# Changing a nanobody against a Paraburkholderia LprI-like protein

Target sequence: MAQELDKKFSEIEREVAIGDKDRRANGEPEATPYLKKAQANWKRYRDNQCYARTYEVGPASLRFVEFWDCMARVTRNRLNELTTANED

Starting nanobody sequence: QVQLVESGGGLVQAGGSLRLSCTASGRIDSDYLMAWFRQAPGKEREFLATVHWGDGSTYYMDSVKGRFTISRDKGKNTVYLQMDSLKPEDTAVYYCTAYRIGSGRRLYWGQGTQVTVSS

The target is a lysozyme inhibitor LprI-like N-terminal domain-containing protein from Paraburkholderia, possibly just one domain of it. The nanobody starts on a helical surface where target Phe64, Val65 and Trp68 form a hydrophobic patch beside Asp69. Every structure and binding outcome here is computed, not measured.

Numbering is sequential along each chain rather than following an antibody scheme. Each variant changes the incumbent, the best binder so far, and is compared with it.

## L33M + Y99I

Q: Binder Leu33 in CDR1 rests on target Phe64 and Trp68. Binder Tyr99 in CDR3 contacts target Phe64 and Val65 and hydrogen-bonds to Asp69. How does L33M + Y99I compare with the incumbent?

A: It is predicted to underperform, and no reliable pose emerges. Isoleucine has neither a ring nor a hydroxyl, which may matter, though the longer methionine could also contribute.

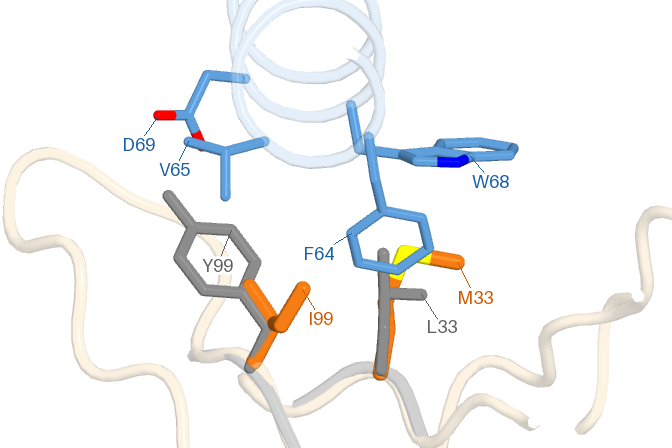
Y99I + L33M overlaid on the incumbent's pose near target Phe64, Val65, Trp68 and Asp69, with old side chains gray, new ones orange and target residues blue. These views use one predicted model apiece and draw its polar contacts as dashes; the text counts only contacts that most of the models share.

## G102R + R105A

Q: In CDR3, binder Gly102 makes a backbone hydrogen bond to target Asp69, and binder Arg105 touches target Leu62. Is the effect of G102R + R105A on affinity positive, negative or null?

A: Strongly negative, by prediction, with the pose uncertain. Glycine may permit a backbone shape that arginine resists, and alanine shortens the reach toward target Leu62.

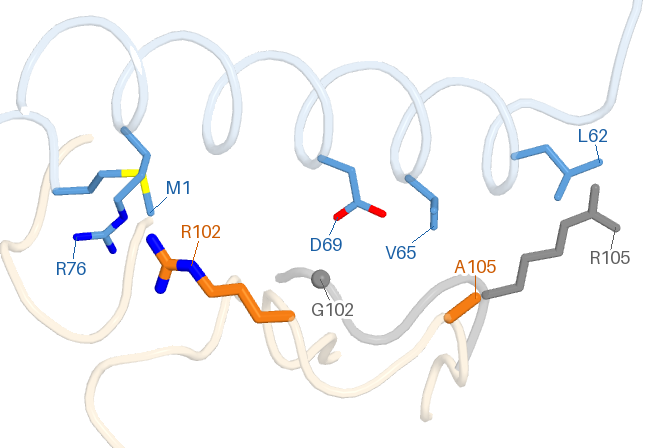
G102R + R105A overlaid on the incumbent's pose near target Leu62, Val65 and Asp69.

## A35N + D55Y

Q: Binder Ala35 in CDR1 sits against target Phe64, and binder Asp55 in CDR2 touches target Gln3. How does A35N + D55Y change affinity?

A: Predicted affinity falls sharply, and the binder cannot be placed dependably. A larger, polar amide may suit the phenyl ring poorly, although the tyrosine's share is unknown.

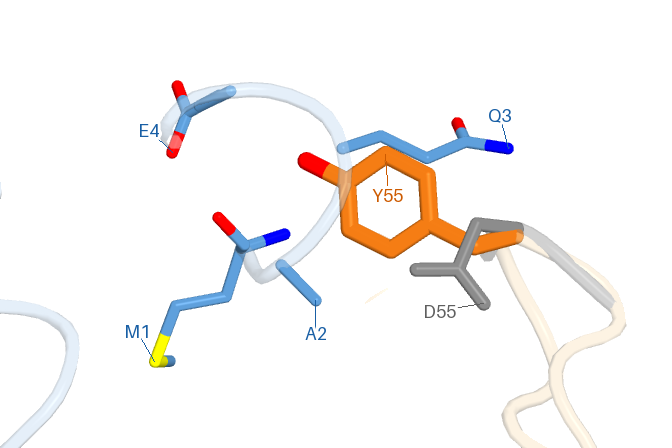
D55Y overlaid on the incumbent's pose near target Ala2, Gln3 and Glu4.

## D55M + Y59L

Q: In CDR2, binder Asp55 meets target Gln3, and binder Tyr59 lies against target Trp68. Would you expect D55M + Y59L to loosen the hold?

A: Yes, the modelled hold loosens greatly. No trustworthy pose shows whether the lost charge or the altered shape beside target Trp68 is responsible.

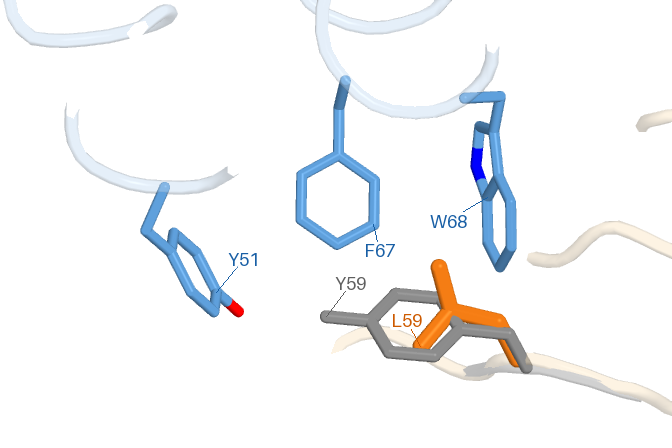
Y59L overlaid on the incumbent's pose near target Tyr51, Phe67 and Trp68.

## S30D + Y59N

Q: Binder Ser30 in CDR1 has no lasting target contact, while binder Tyr59 touches target Trp68. Does binding get worse or better with S30D + Y59N?

A: Better, the prediction says, and this becomes the incumbent. Binder Asn59 still touches target Trp68, and binder Arg105 gains target Val65, while binder Asp30 makes no steady contact. These small differences do not clearly explain the gain.

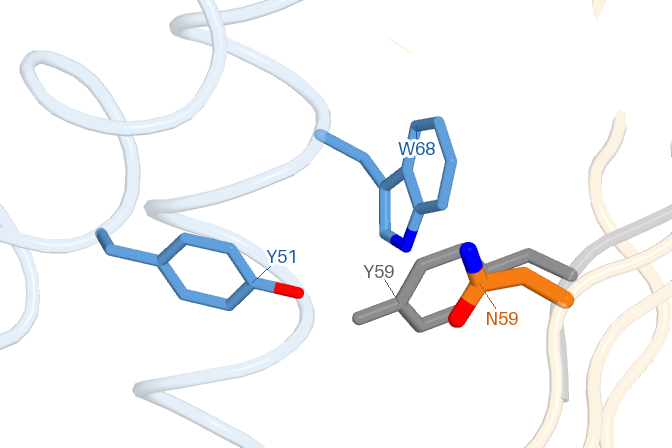
Y59N beside target Tyr51 and Trp68.

## L33A + N59Y

Q: Binder Leu33 contacts target Phe64 and Trp68, and binder Asn59 contacts that same tryptophan. How does L33A + N59Y measure up to the incumbent?

A: It is predicted to outperform it and is carried forward. Binder Ala33 keeps both aromatic partners, and the restored Tyr59 now spans target Asp47, Tyr51, Phe67, Trp68 and Met71. Binder Phe47 gains target Ala60 and Arg63, and binder Thr50 gains target Phe67.

In exchange, binder Asp55 leaves target Gln3, binder Trp109 leaves target Ser61, and binder Arg105 loses a salt bridge to target Glu66. Tyr59 reached only target Trp68 in the starting design, so the smaller residue at 33 may let the binder settle differently.

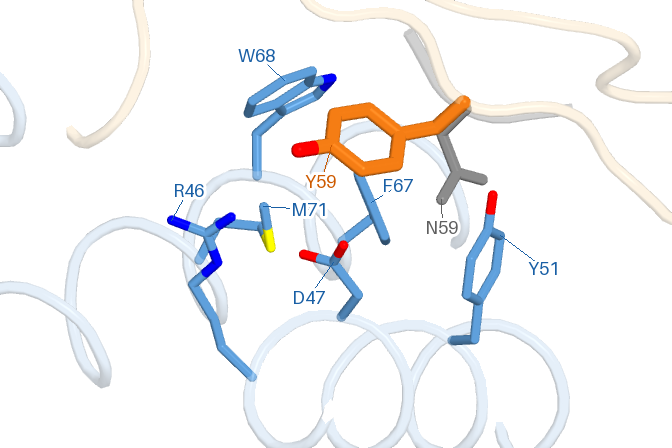
N59Y near target Asp47, Tyr51, Phe67, Trp68 and Met71, with the old binder overlaid on the new pose.

## T50Q + A98F

Q: Binder Thr50 in CDR2 contacts target Phe64, Phe67 and Trp68, hydrogen-bonding to the last. Binder Ala98 in CDR3 has no steady partner. Is the effect of T50Q + A98F positive, negative or null?

A: The computed effect is heavily negative, with no settled pose. Glutamine may be too long for threonine's niche among the rings, and phenylalanine adds bulk of its own.

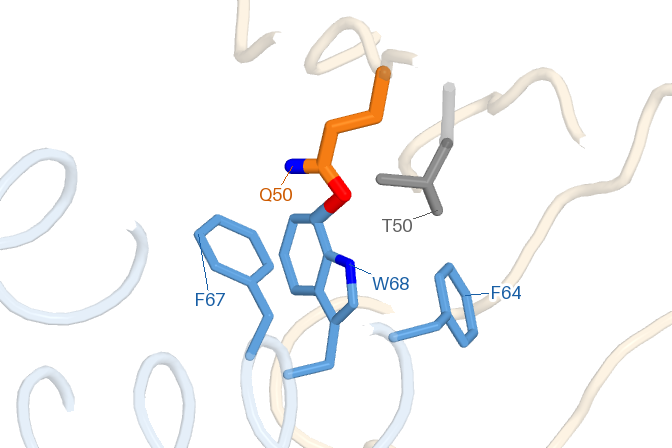
T50Q beside target Phe64, Phe67 and Trp68.

## A33Y + Y59V

Q: Binder Ala33 touches target Phe64 and Trp68, and binder Tyr59 covers the patch around target Tyr51, Phe67 and Met71. How does A33Y + Y59V change affinity?

A: Expected affinity drops steeply, and the placement is unreliable. Tyrosine at 33 may crowd the target's rings, while valine probably cannot span the patch at 59.

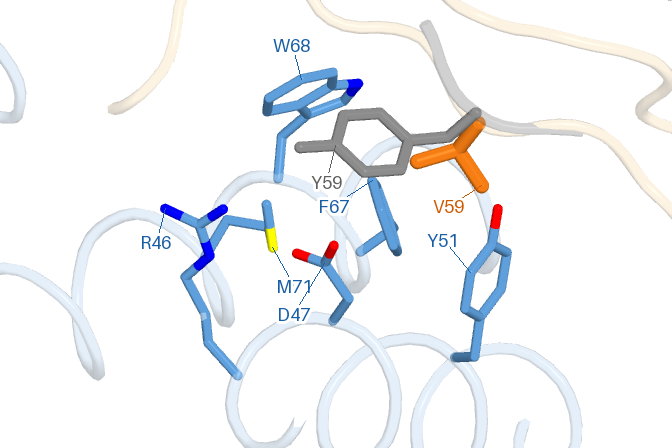
Y59V overlaid on the incumbent's pose near target Asp47, Tyr51, Phe67, Trp68 and Met71.

## G102R + L107Y

Q: In CDR3, binder Gly102 bonds through its backbone to target Asp69, and binder Leu107 lies on target Phe64 and Val65. Would you expect G102R + L107Y to loosen the hold?

A: Yes, it is predicted to loosen severely, leaving no clear pose. Both G102R variants fare badly, suggesting the loop prefers glycine, though tyrosine could also overfill leucine's space.

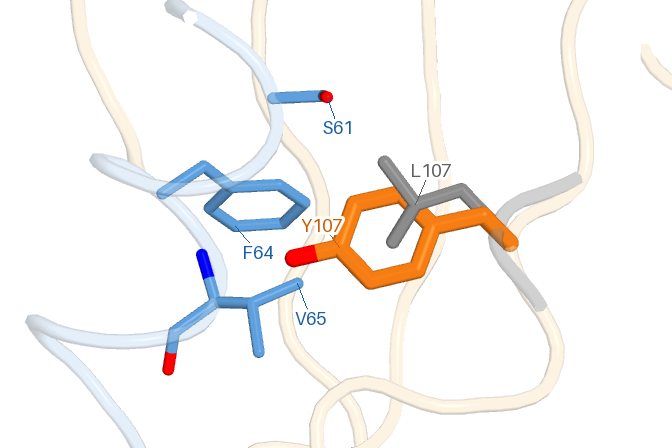
L107Y overlaid on the incumbent's pose near target Ser61, Phe64 and Val65.

## H52S + Y99F

Q: Binder His52 in CDR2 leans on target Trp68. Binder Tyr99 contacts target Phe64 and Val65 and hydrogen-bonds to Asp69. Does binding get worse or better with H52S + Y99F?

A: Much worse in the prediction, with the pose in doubt. Phenylalanine lacks the hydroxyl that probably bonds to target Asp69, and serine offers target Trp68 less surface. Either loss could matter.

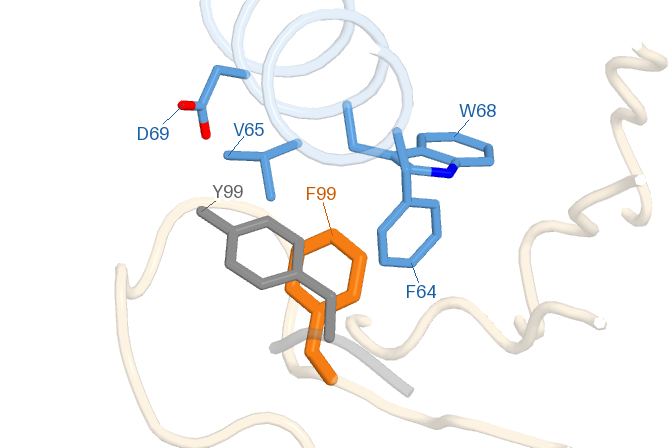
Y99F beside target Phe64, Val65, Trp68 and Asp69.

## Y59F + A98E

Q: Binder Tyr59 contacts target Asp47, Tyr51, Phe67, Trp68 and Met71, while binder Ala98 has no regular contact. How does Y59F + A98E compare with the incumbent?

A: It is predicted to bind better and takes over as incumbent. Binder Phe59 keeps the same partners, so the hydroxyl appears dispensable on this largely hydrophobic patch. Binder Glu98 only grazes target Phe64. Neither change can be credited alone.

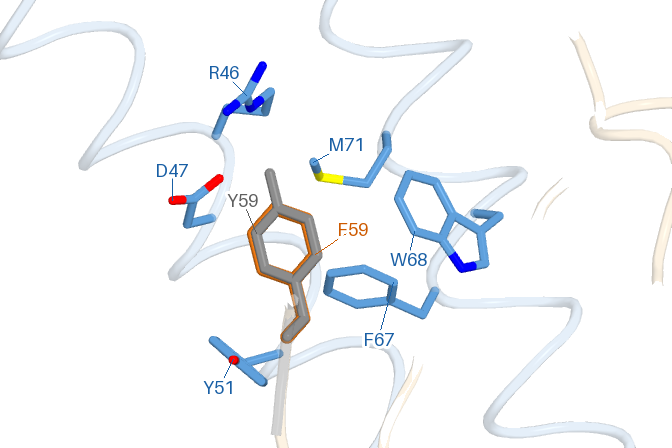
Y59F beside target Asp47, Tyr51, Phe67, Trp68 and Met71.

## A35I + E98L

Q: Binder Ala35 sits against target Phe64, which binder Glu98 just brushes. Is the effect of A35I + E98L positive, negative or null?

A: Markedly negative, as modelled, and no convincing pose remains. Both replacements are hydrophobic, but branched isoleucine may not fit where a methyl group meets the ring.

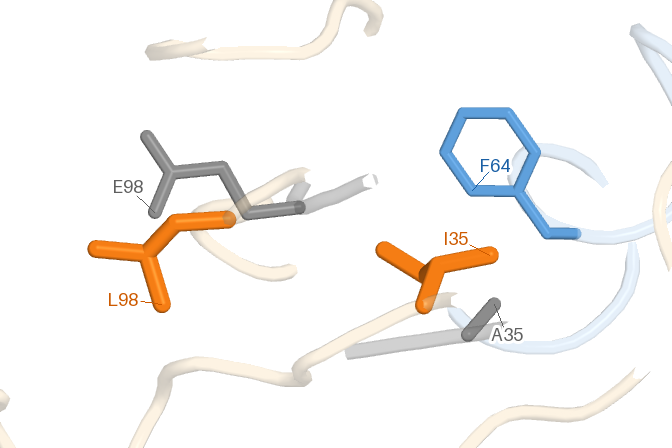
A35I + E98L beside target Phe64.

## A35L + Y99W

Q: Binder Ala35 and Tyr99 both touch target Phe64, and the tyrosine also meets target Val65 and bonds to Asp69. How does A35L + Y99W change affinity?

A: It lowers predicted affinity greatly, and the pose shifts. Binder Leu35 keeps target Phe64, while binder Trp99 contacts target Phe64, Val65 and Trp68 but loses Asp69. Binder Ala33 leaves target Phe64, and binder Phe37 leaves target Ala60 and Ser61.

New contacts, from binder Phe47 to target Ser61 and from binder Phe59 to target Thr54 and Tyr55, do not compensate. The added bulk plausibly pushes the binder out of register.

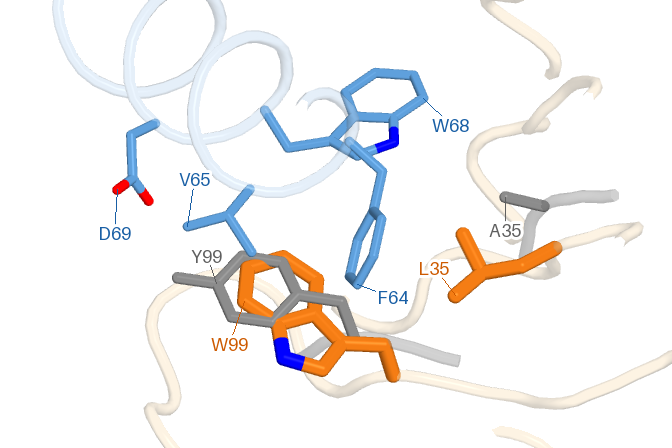
Y99W + A35L beside target Phe64, Val65, Trp68 and Asp69.

## A35F + Y99S

Q: Binder Ala35 meets target Phe64, and binder Tyr99 bridges target Phe64, Val65 and Asp69. Would you expect A35F + Y99S to loosen the hold?

A: Yes, the computed hold is far looser and the pose unresolved. A ring at 35 may crowd target Phe64, and serine's hydroxyl probably falls short of target Asp69.

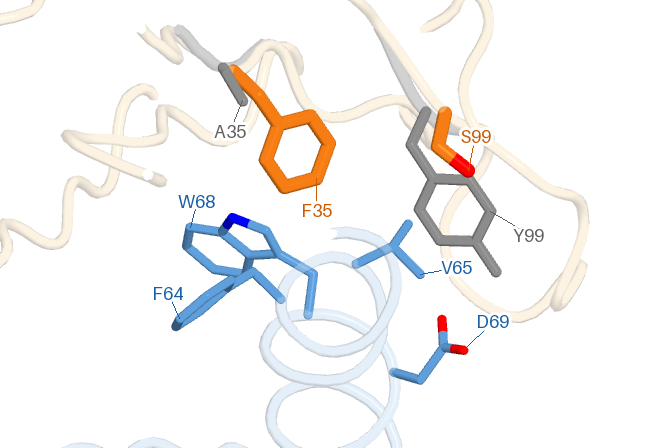
Y99S + A35F beside target Phe64, Val65, Trp68 and Asp69.

## A35P + T50V

Q: Binder Ala35 touches target Phe64. Binder Thr50 nestles among target Phe64, Phe67 and Trp68, bonding to the tryptophan. Does binding get worse or better with A35P + T50V?

A: Far worse, by prediction, with no dependable placement. Valine mimics threonine's shape without its hydroxyl, and proline may distort the binder's strand.

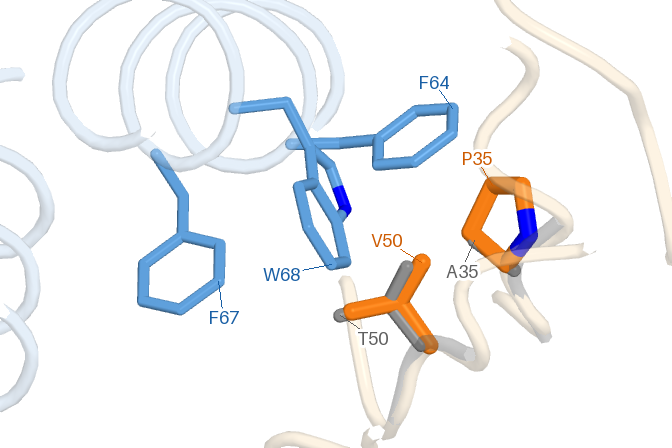
T50V + A35P overlaid on the incumbent's pose near target Phe64, Phe67 and Trp68.

## H52L + F59Y

Q: Binder His52 touches target Trp68, and binder Phe59 spans target Asp47, Tyr51, Phe67, Trp68 and Met71. How does H52L + F59Y compare with the incumbent?

A: It is predicted to fall far behind, with an uncertain pose. Tyrosine at 59 served an earlier incumbent, so suspicion falls mainly on losing histidine's flat ring against target Trp68.

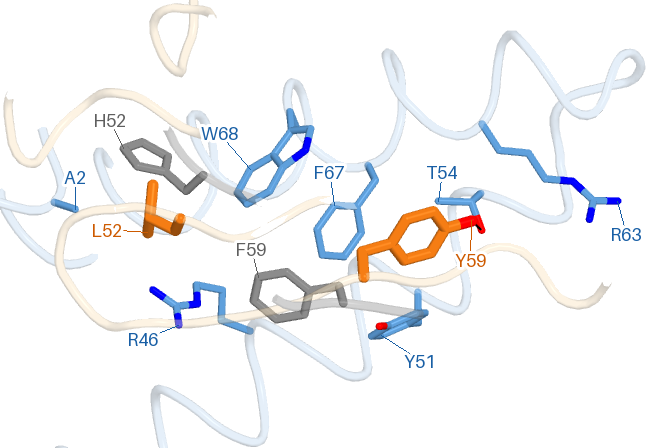
F59Y + H52L near target Tyr51, Phe67 and Trp68.

## A35M + Y99S

Q: Binder Ala35 contacts target Phe64, as does binder Tyr99, which also reaches target Val65 and Asp69. Is the effect of A35M + Y99S positive, negative or null?

A: The predicted effect is strongly negative, and no firm pose appears. Even flexible methionine may be too large, and serine gives up tyrosine's broad packing surface.

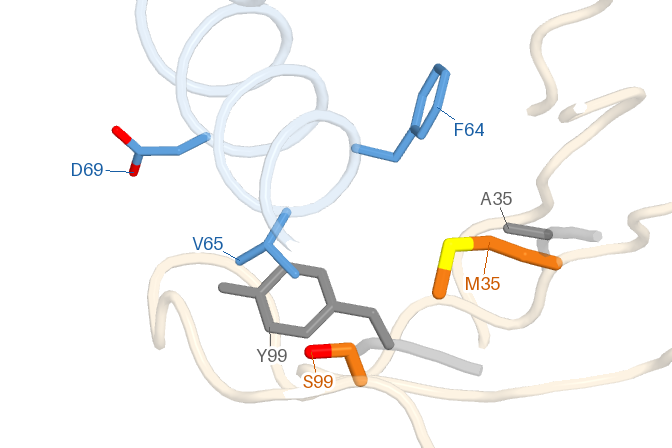
Y99S + A35M beside target Phe64, Val65 and Asp69.

## A35E + T97I

Q: Binder Ala35 in CDR1 and Thr97 in CDR3 both rest on target Phe64. How does A35E + T97I change affinity?

A: Modelled affinity falls a long way. Both new residues still touch target Phe64, but binder Ala33 loses it, and binder Phe37 and Phe47 lose target Ala60. Larger side chains may prop the surfaces apart, and burying glutamate's charge is probably costly.

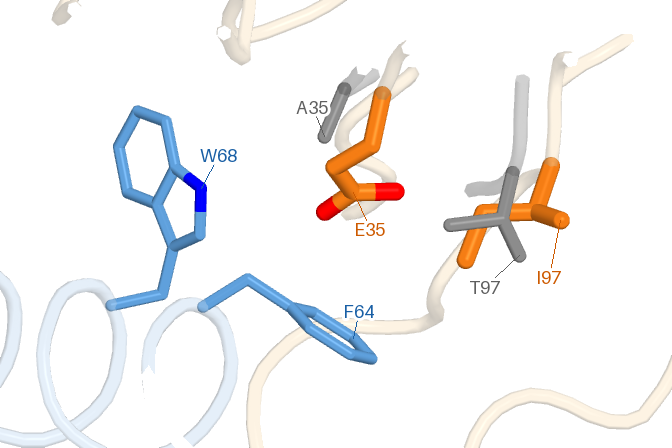
A35E + T97I near target Phe64 and Trp68.

## A35M + Y99N

Q: Binder Ala35 abuts target Phe64, while binder Tyr99 covers target Phe64 and Val65 and bonds to Asp69. Would you expect A35M + Y99N to loosen the hold?

A: Yes, it is expected to loosen greatly, and no credible pose is found. Asparagine can hydrogen-bond but probably lacks tyrosine's reach, and methionine may again crowd target Phe64.

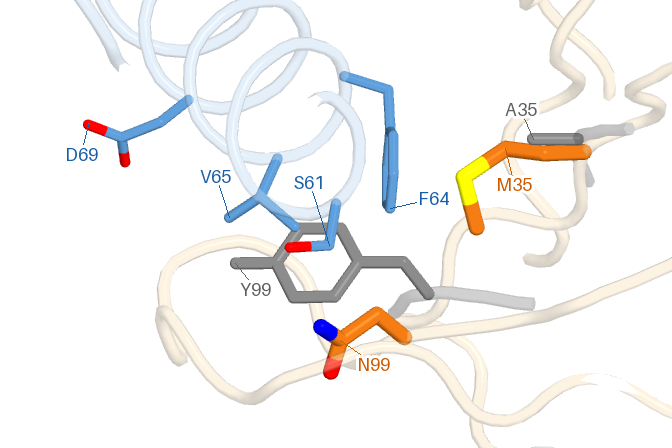
Y99N + A35M near target Phe64, Val65 and Asp69.

## The best design

The best design carries S30D + L33A + Y59F + A98E. It is predicted to bind far better than the starting nanobody, with a confidently modelled interface.

Final sequence: QVQLVESGGGLVQAGGSLRLSCTASGRIDDDYAMAWFRQAPGKEREFLATVHWGDGSTFYMDSVKGRFTISRDKGKNTVYLQMDSLKPEDTAVYYCTEYRIGSGRRLYWGQGTQVTVSS

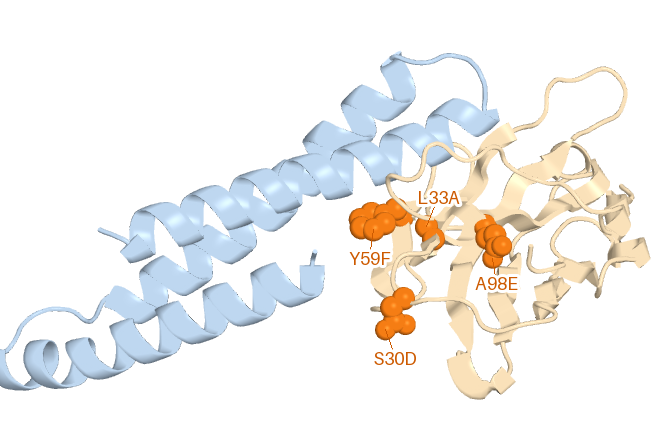
The whole final complex, with the target pale blue, the binder pale orange and side chains that differ from the start as orange spheres.

## What this target wants from a binder

The predictions favor a close fit around target Phe64 and Trp68. Binder Ala33, Ala35 and Thr97 give Phe64 compact neighbors, while framework Phe37 and Phe47 and CDR3 Leu107 add hydrophobic cover. Binder Thr50, His52 and Ile101 meet target Trp68, with the threonine supplying a hydrogen bond.

At binder position 59, they favor an aromatic ring across target Tyr51, Phe67, Trp68 and Met71, with phenylalanine in the best design. Next to it, binder Tyr60, Met61 and Asp62 extend the interface along target Tyr51, Thr54 and Tyr55, partly through backbone hydrogen bonds. At target Asp69, the favored partners are binder Tyr99 and the backbone of Gly102. Binder Asp30 and Glu98 are retained, but contacts reveal no clear role for them.

The predictions discourage extra bulk at binder positions 33 and 35, and replacing Thr50, His52, Tyr99 or Gly102. Every variant changes two residues, so these preferences are inferences, best supported at 35 and 99, where varied replacements all accompany weaker predicted binding.